Researcher: The target is the putative HTH-type transcriptional regulator YybR.

Target sequence: MHSKKFTQKSHQNQVEEPIRDIICPMSDTICTISKSWTLLILWHLKVGKKRFNKIIEELGNISPKTLTKRLRELEDHGLVDRKRFNEIPPRVEYSLNQKGVELIKCFKYLDIWHSKWNYEK

Starting minibinder: QEPPLSGYALLAMMLMRNAAEESGLSEEETIDLAYRHYRVFLAADPDNESPELTRDEFARAYRRLFGQ

Structure prediction before any mutation:
Amino acid sequence: MHSKKFTQKSHQNQVEEPIRDIICPMSDTICTISKSWTLLILWHLKVGKKRFNKIIEELGNISPKTLTKRLRELEDHGLVDRKRFNEIPPRVEYSLNQKGVELIKCFKYLDIWHSKWNYEK
Amino acid sequence: QEPPLSGYALLAMMLMRNAAEESGLSEEETIDLAYRHYRVFLAADPDNESPELTRDEFARAYRRLFGQ
Repeated sequence: MHSKKFTQKSHQNQVEEPIRDIICPMSDTICTISKSWTLLILWHLKVGKKRFNKIIEELGNISPKTLTKRLRELEDHGLVDRKRFNEIPPRVEYSLNQKGVELIKCFKYLDIWHSKWNYEK
Repeated sequence: QEPPLSGYALLAMMLMRNAAEESGLSEEETIDLAYRHYRVFLAADPDNESPELTRDEFARAYRRLFGQ
């Protein structure tokens, strides 16, 4: 009875589906957050919104060119919002949006998991 | 006895090592910045229950993991 229902010709056909299509949605996120400074930026923005020069100060040794590039990438991937205020000179603030906050929460689970399996003695 | 290495400490160490490759930082400078980032990670997680490592404990753990 089950063997006839499990004559799954589709299983053999679906084996041809490229694994790359299954992995692809996460690979873009992984590549983005794996770049130098990127997760550090996200974590500092988790604490609160900041201006560009404050981020430079807090990170310690990132060049302005690198920070500009990373913030643009984070904005393009929908993890960071950039808000420009009408002031003289203009004030620009960066903040973590909801997608970014949720991404950082994943690392809390990794910390909990790590503590469970490696701290317990 | 050495305190256990928290996931946040390991994360800060690995992330700062990656950044340090681009910046030419010394090991000591890398450890100092990684420790600063570690404390930011702890501050960003109000539910953290792991004890905070001292700078010296953090530095010893770093050198054990990534030193020669």

Every structure and change in binding discussed here is a computational prediction, not an observation.

What happens with N48D+Y62F, in a binder loop and helix 3 respectively?

Modeller: The predicted effect is negative. The binder's Asn48 only grazes the target's Lys108, and its Tyr62 makes no lasting contact. The candidate has no reliable pose, so the contacts cannot explain the decline or assign it to either swap.

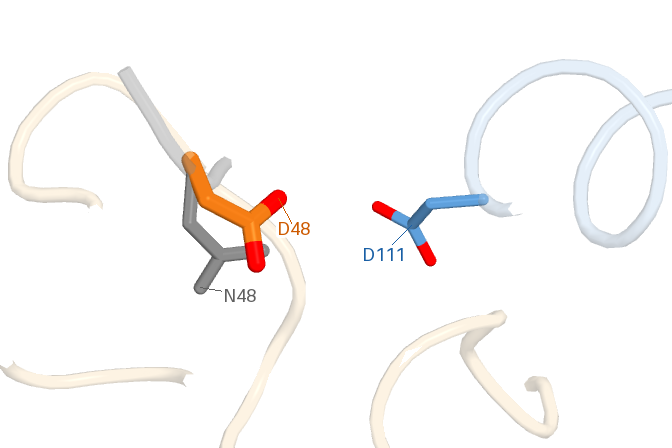
N48D near the target's Asp111, with the old side chain gray, the new one orange and target residues blue. Each close-up shows one of several predicted models, with close polar atoms joined by dashes; only those that persist from model to model count as bonds in the text.

Researcher: And L25I+N48S, both in binder loops?

Modeller: The modelled interface improves, and this becomes the parent sequence. Ile25 rests against the target's Asn61, as leucine did. Ser48 hydrogen-bonds to the target's Asp111, and the binder's Asp47 gains a salt bridge to Lys108, although its Asp45 now sits near the like-charged Asp111. A small hydroxyl plausibly suits that acidic spot, but neither swap is tested alone.

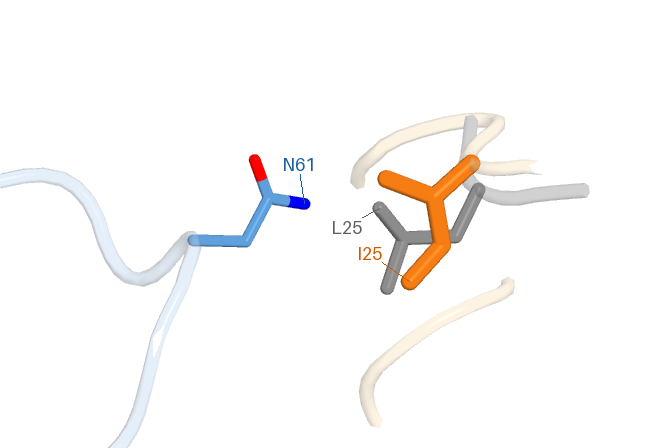
L25I beside the target's Asn61.

Researcher: What does H37R do in binder helix 2?

Modeller: The modelled interface deteriorates sharply. His37 lies against the target's Leu40 and Leu59, hydrogen-bonding to His44 and the Leu59 backbone. With arginine, no dependable pose emerges. A long, charged chain probably cannot reproduce the compact ring's combination of packing and polar bonds.

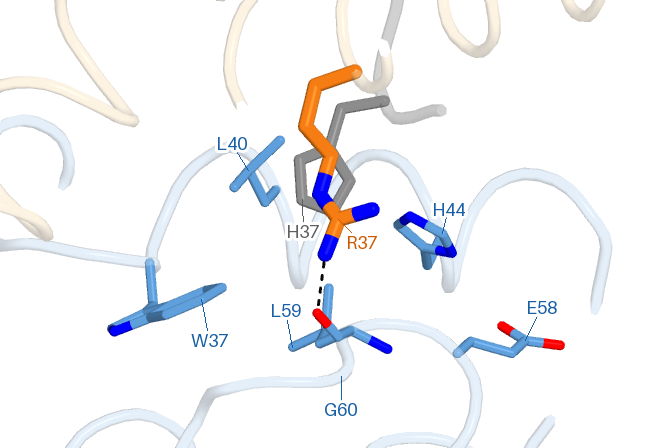
H37R with target residues including Leu40, His44 and Leu59.

Researcher: How about R36K+S50Y, in helix 2 and the following loop?

Modeller: Strongly negative in the prediction. The binder's Arg36 hydrogen-bonds to the backbone of the target's Glu57 and Glu58, and its Ser50 to Asp111 and Ser115. The candidate's placement is uncertain. Lysine lacks arginine's forked donor group and tyrosine is far bulkier than serine, so either could be responsible.

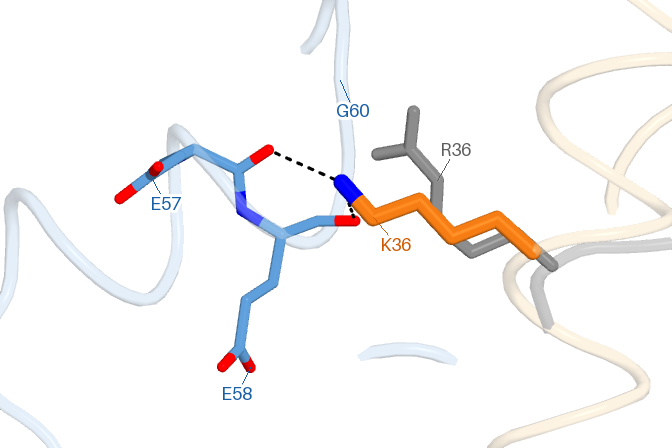
R36K near the target's Glu57, Glu58 and Gly60.

Researcher: What about Y8I+L15R in helix 1?

Modeller: The predicted effect is heavily negative. The binder's Tyr8 lies against the target's Trp43 and Asp111, while its Leu15 meets Leu39 and Leu40. No trustworthy pose remains. Removing a broad ring or putting a charge among leucines could each do damage.

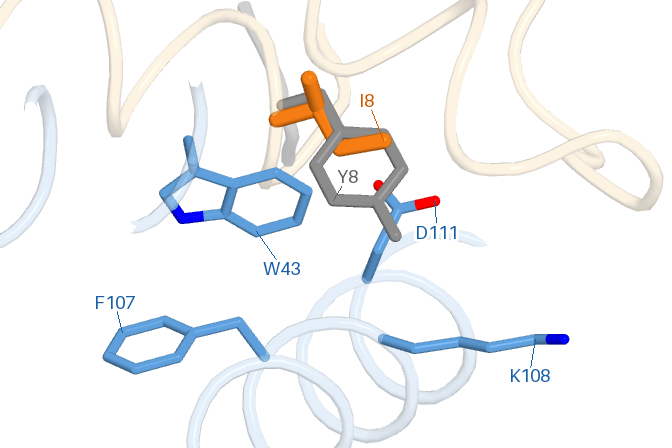
Y8I laid onto the parent's pose, with the target's Trp43, Phe107, Lys108 and Asp111.

Researcher: And P4Y+H37I, in the N-terminal loop and helix 2?

Modeller: The modelled interface deteriorates greatly, leaving no credible pose. The binder's Pro4 touches the target's Tyr119 and hydrogen-bonds to it through the backbone. Tyrosine may loosen that loop, and isoleucine cannot make the binder His37's side-chain hydrogen bonds. Their shares are inseparable here.

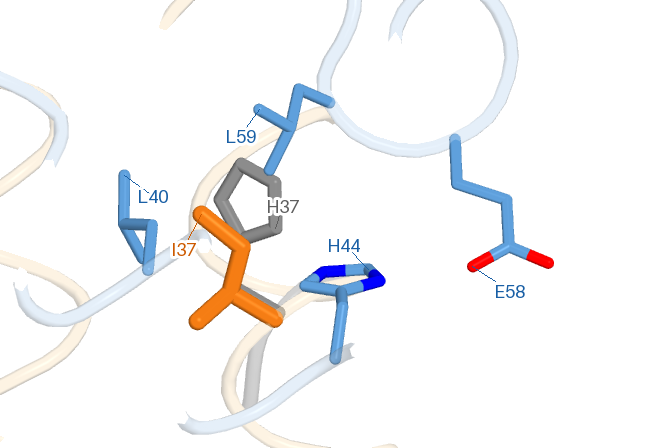
H37I laid onto the parent's pose, with the target's Leu40, His44, Glu58 and Leu59.

Researcher: How does F41I fare in helix 2?

Modeller: The predicted effect is strongly positive, giving a new parent sequence. The binder's Phe41 touches the target's Leu40 and Trp43, whereas Ile41 touches only Trp43. The salt bridge from the binder's Asp47 to Lys108 also disappears. Those losses don't explain the gain, though a smaller hydrophobic group may let the helix settle better against the tryptophan.

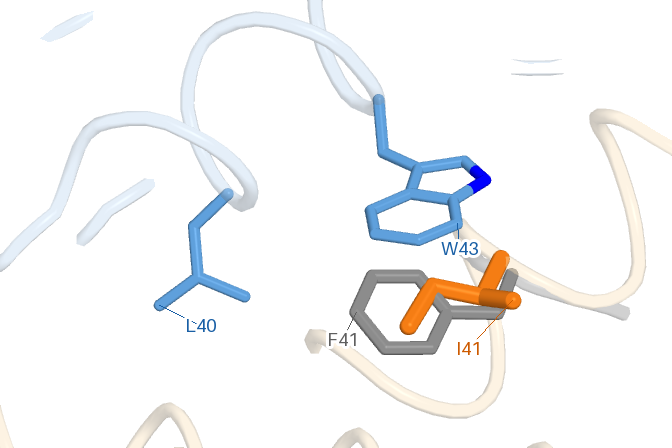
F41I beside the target's Leu40 and Trp43.

Researcher: What about V40A next door?

Modeller: The modelled interface deteriorates. The binder's Val40 spans the target's Trp43 and His44, but alanine reaches only His44. A methyl group seems too small to cover both rings, even though the binder's Tyr8 picks up Phe107.

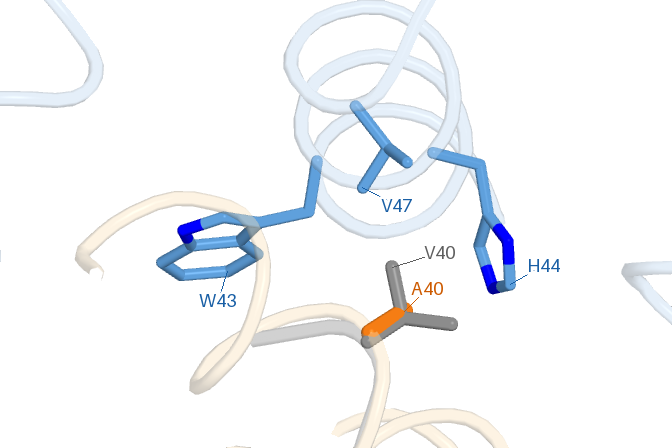
V40A with the target's Trp43, His44 and Val47.

Researcher: And L11V in helix 1?

Modeller: Its predicted effect is negative. The binder's Leu11 contacts the target's Trp43 and Phe107, while valine keeps only Trp43. The binder's Tyr8 again gains Phe107, apparently without compensating. Leucine's extra length probably matters for bridging these aromatics.

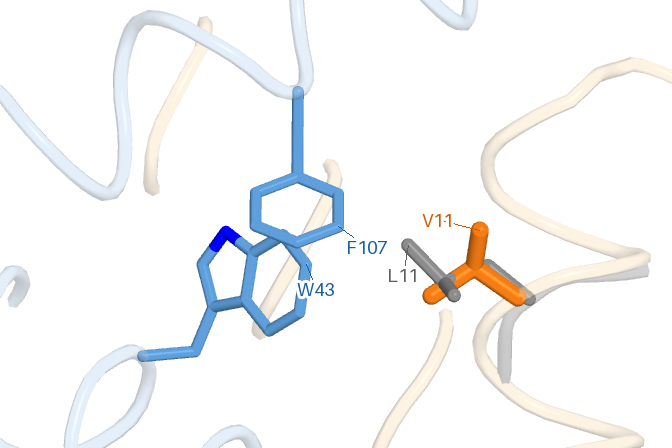
L11V with the target's Trp43 and Phe107.

Researcher: What comes of L5K in the N-terminal loop?

Modeller: The modelled interface improves, and the swap joins the parent sequence. The binder's Leu5 makes backbone hydrogen bonds to the target's His114 and Tyr119. Lys5 instead bonds through its backbone to Ser115 and lies against Ser115 and Tyr119. The binder's Pro3 and Pro4 now engage His114, while its Pro4, Ser6 and Pro51 give up contacts with Tyr119. Lysine may suit this fairly polar edge, laying its stem on the ring with its charge in water.

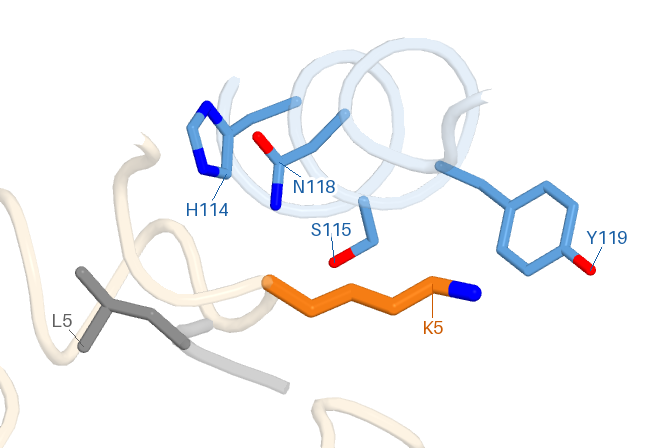
L5K with the target's His114, Ser115, Asn118 and Tyr119.

Researcher: How does L15F+I41L do, across helices 1 and 2?

Modeller: The prediction is markedly negative, with no convincing pose. In the parent, the binder's Leu15 sits on the target's Leu39 and Leu40, and its Ile41 on Trp43. Both replacements are hydrophobic, which suggests that shape matters too, although either could be the misfit.

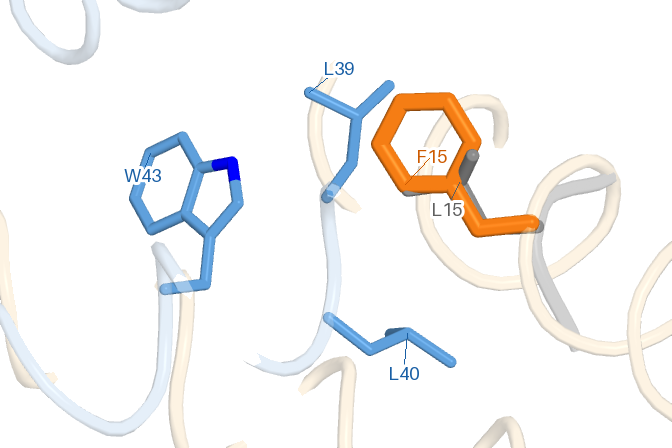
L15F with the target's Leu39, Leu40 and Trp43.

Researcher: And N18D+L53E, in helix 1 and a loop?

Modeller: The predicted effect is positive, so both enter the parent sequence. Binder residue 18 merely brushes the target's Ser36 before and after, and residue 53 has no stable contact either way. Elsewhere, the binder's Leu15 gains Trp43 and its Pro3 backbone bonds to Tyr119, while Lys5 loses its bond to Ser115. The benefit may be indirect, and neither swap can be credited alone.

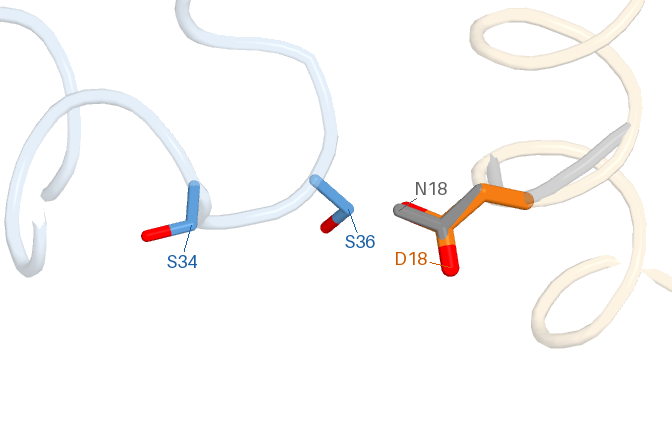
N18D near the target's Ser34 and Ser36.

Researcher: What does Y8V do in helix 1?

Modeller: The modelled interface deteriorates severely. The binder's Tyr8 now rests on the target's Lys108 and Asp111, with a backbone hydrogen bond to Asp111. Valine yields no reliable pose. Like isoleucine in the earlier pair, it branches close to the backbone and lacks a ring, so it probably cannot cover this surface.

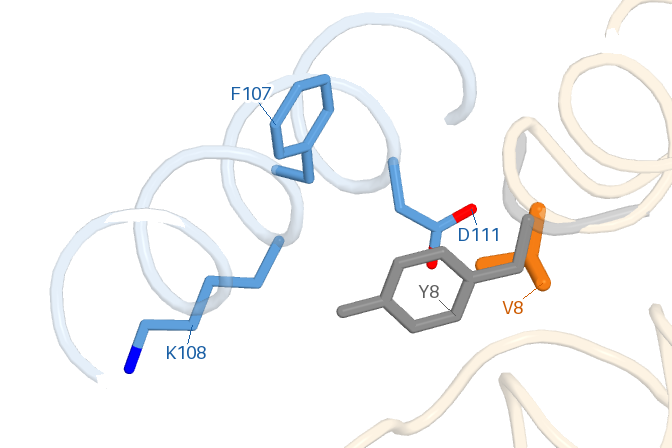
Y8V with the target's Phe107, Lys108 and Asp111.

Researcher: How about L15Y+I25A, in helix 1 and the loop after it?

Modeller: A large negative effect is predicted. The binder's Tyr15 keeps the target's Leu39 and Leu40 but loses Trp43, and residue 25 only skims Asn61 either way. The binder's Leu11 loses Phe107 and its Pro3 the bond to Tyr119, though Lys5 regains Ser115. The bulky ring may disturb the hydrophobic packing, but alanine could contribute.

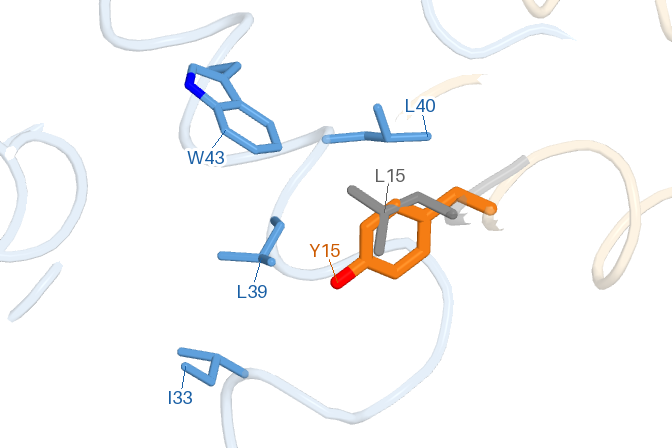
L15Y with the target's Ile33, Leu39, Leu40 and Trp43.

Researcher: And L15Q by itself?

Modeller: The modelled interface deteriorates substantially. The binder's Gln15 still touches the target's Leu39 and Leu40, even adding a hydrogen bond to the Leu39 backbone. However, it loses Trp43, and the binder's Leu33 leaves Gly60. That bond likely cannot repay burying an amide in an oily patch. With the earlier pairs, this suggests a need for both leucine's shape and its hydrophobicity.

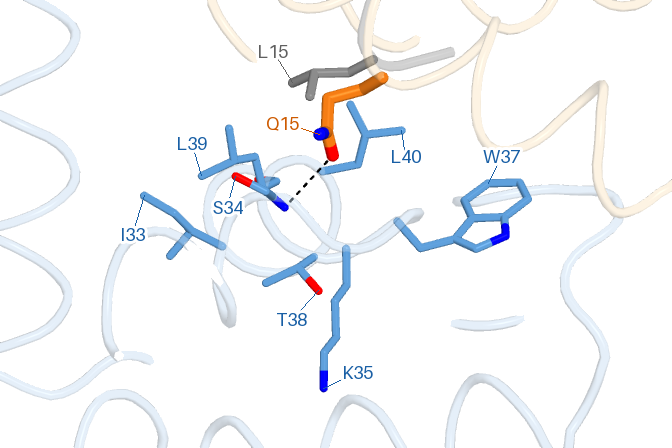
L15Q with target residues including Trp37, Leu39 and Leu40.

Researcher: What about A19F, further along helix 1?

Modeller: The predicted effect is steeply negative. The binder's Ala19 sits against the target's Trp37, and phenylalanine keeps that contact while adding Asn61. The binder's Lys5 regains Ser115, but its Leu15 loses Trp43, Leu33 loses Gly60 and Pro3 loses Tyr119. The ring may act as a wedge, shifting the binder.

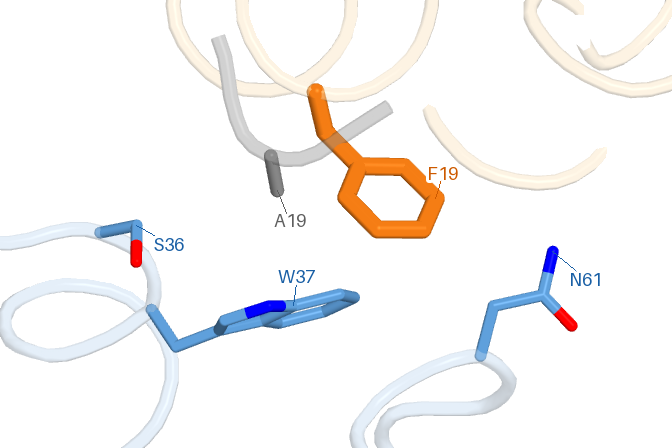
A19F with the target's Ser36, Trp37 and Asn61.

Researcher: And K5L, restoring the loop's original residue?

Modeller: The modelled interface deteriorates. The binder's Lys5 packs against the target's Tyr119, whereas leucine makes only glancing contact there and at His114. The binder's Pro3 and Pro4 lose their backbone bonds to Tyr119 and His114, although Gly7 gains one to His114. This supports the idea that lysine helps position the loop.

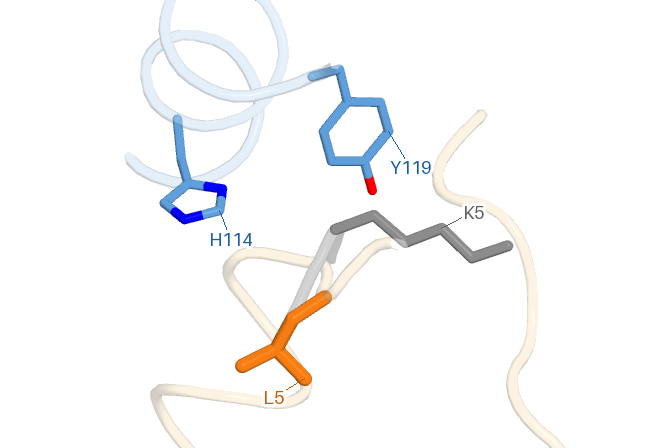
K5L beside the target's His114 and Tyr119.

Researcher: Which design comes out best overall?

Modeller: The one carrying L5K+N18D+L25I+F41I+N48S+L53E. Its modelled interface improves greatly on the starting design's, and the pose is predicted with confidence.

Final sequence: QEPPKSGYALLAMMLMRDAAEESGISEEETIDLAYRHYRVILAADPDSESPEETRDEFARAYRRLFGQ

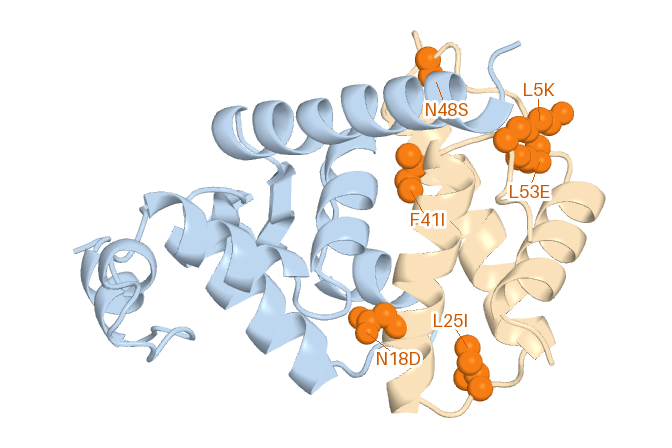
The final complex, with the target pale blue, the binder pale orange and side chains that differ from the start as orange spheres.

Researcher: What does this target want from a binder?

Modeller: The predictions favor closely fitted aliphatic side chains on the target's patch of Leu39, Leu40, Trp43 and Phe107. The binder supplies Leu11, Leu15, Val40 and Ile41, with isoleucine clearly preferred to phenylalanine at 41. Beside the target's Trp37, they favor a small residue like the binder's Ala19.

Around that core, they favor the binder's His37 for packing and hydrogen bonding near the target's His44 and Leu59, its Tyr8 over Lys108 and Asp111, and its Lys5 against Tyr119. The binder's Gly7 backbone and Ser50 also bond to Asp111, and its Asp45 pairs with Lys108, though none is tested alone.

They disfavor shortening binder residues 11 or 40, removing the ring at 8, putting arginine at 37, and adding polarity at 15 or bulk at 19. Bulk at 15 is suspect too, but appears only in pairs. An added contact is of little predicted value when the surrounding packing suffers.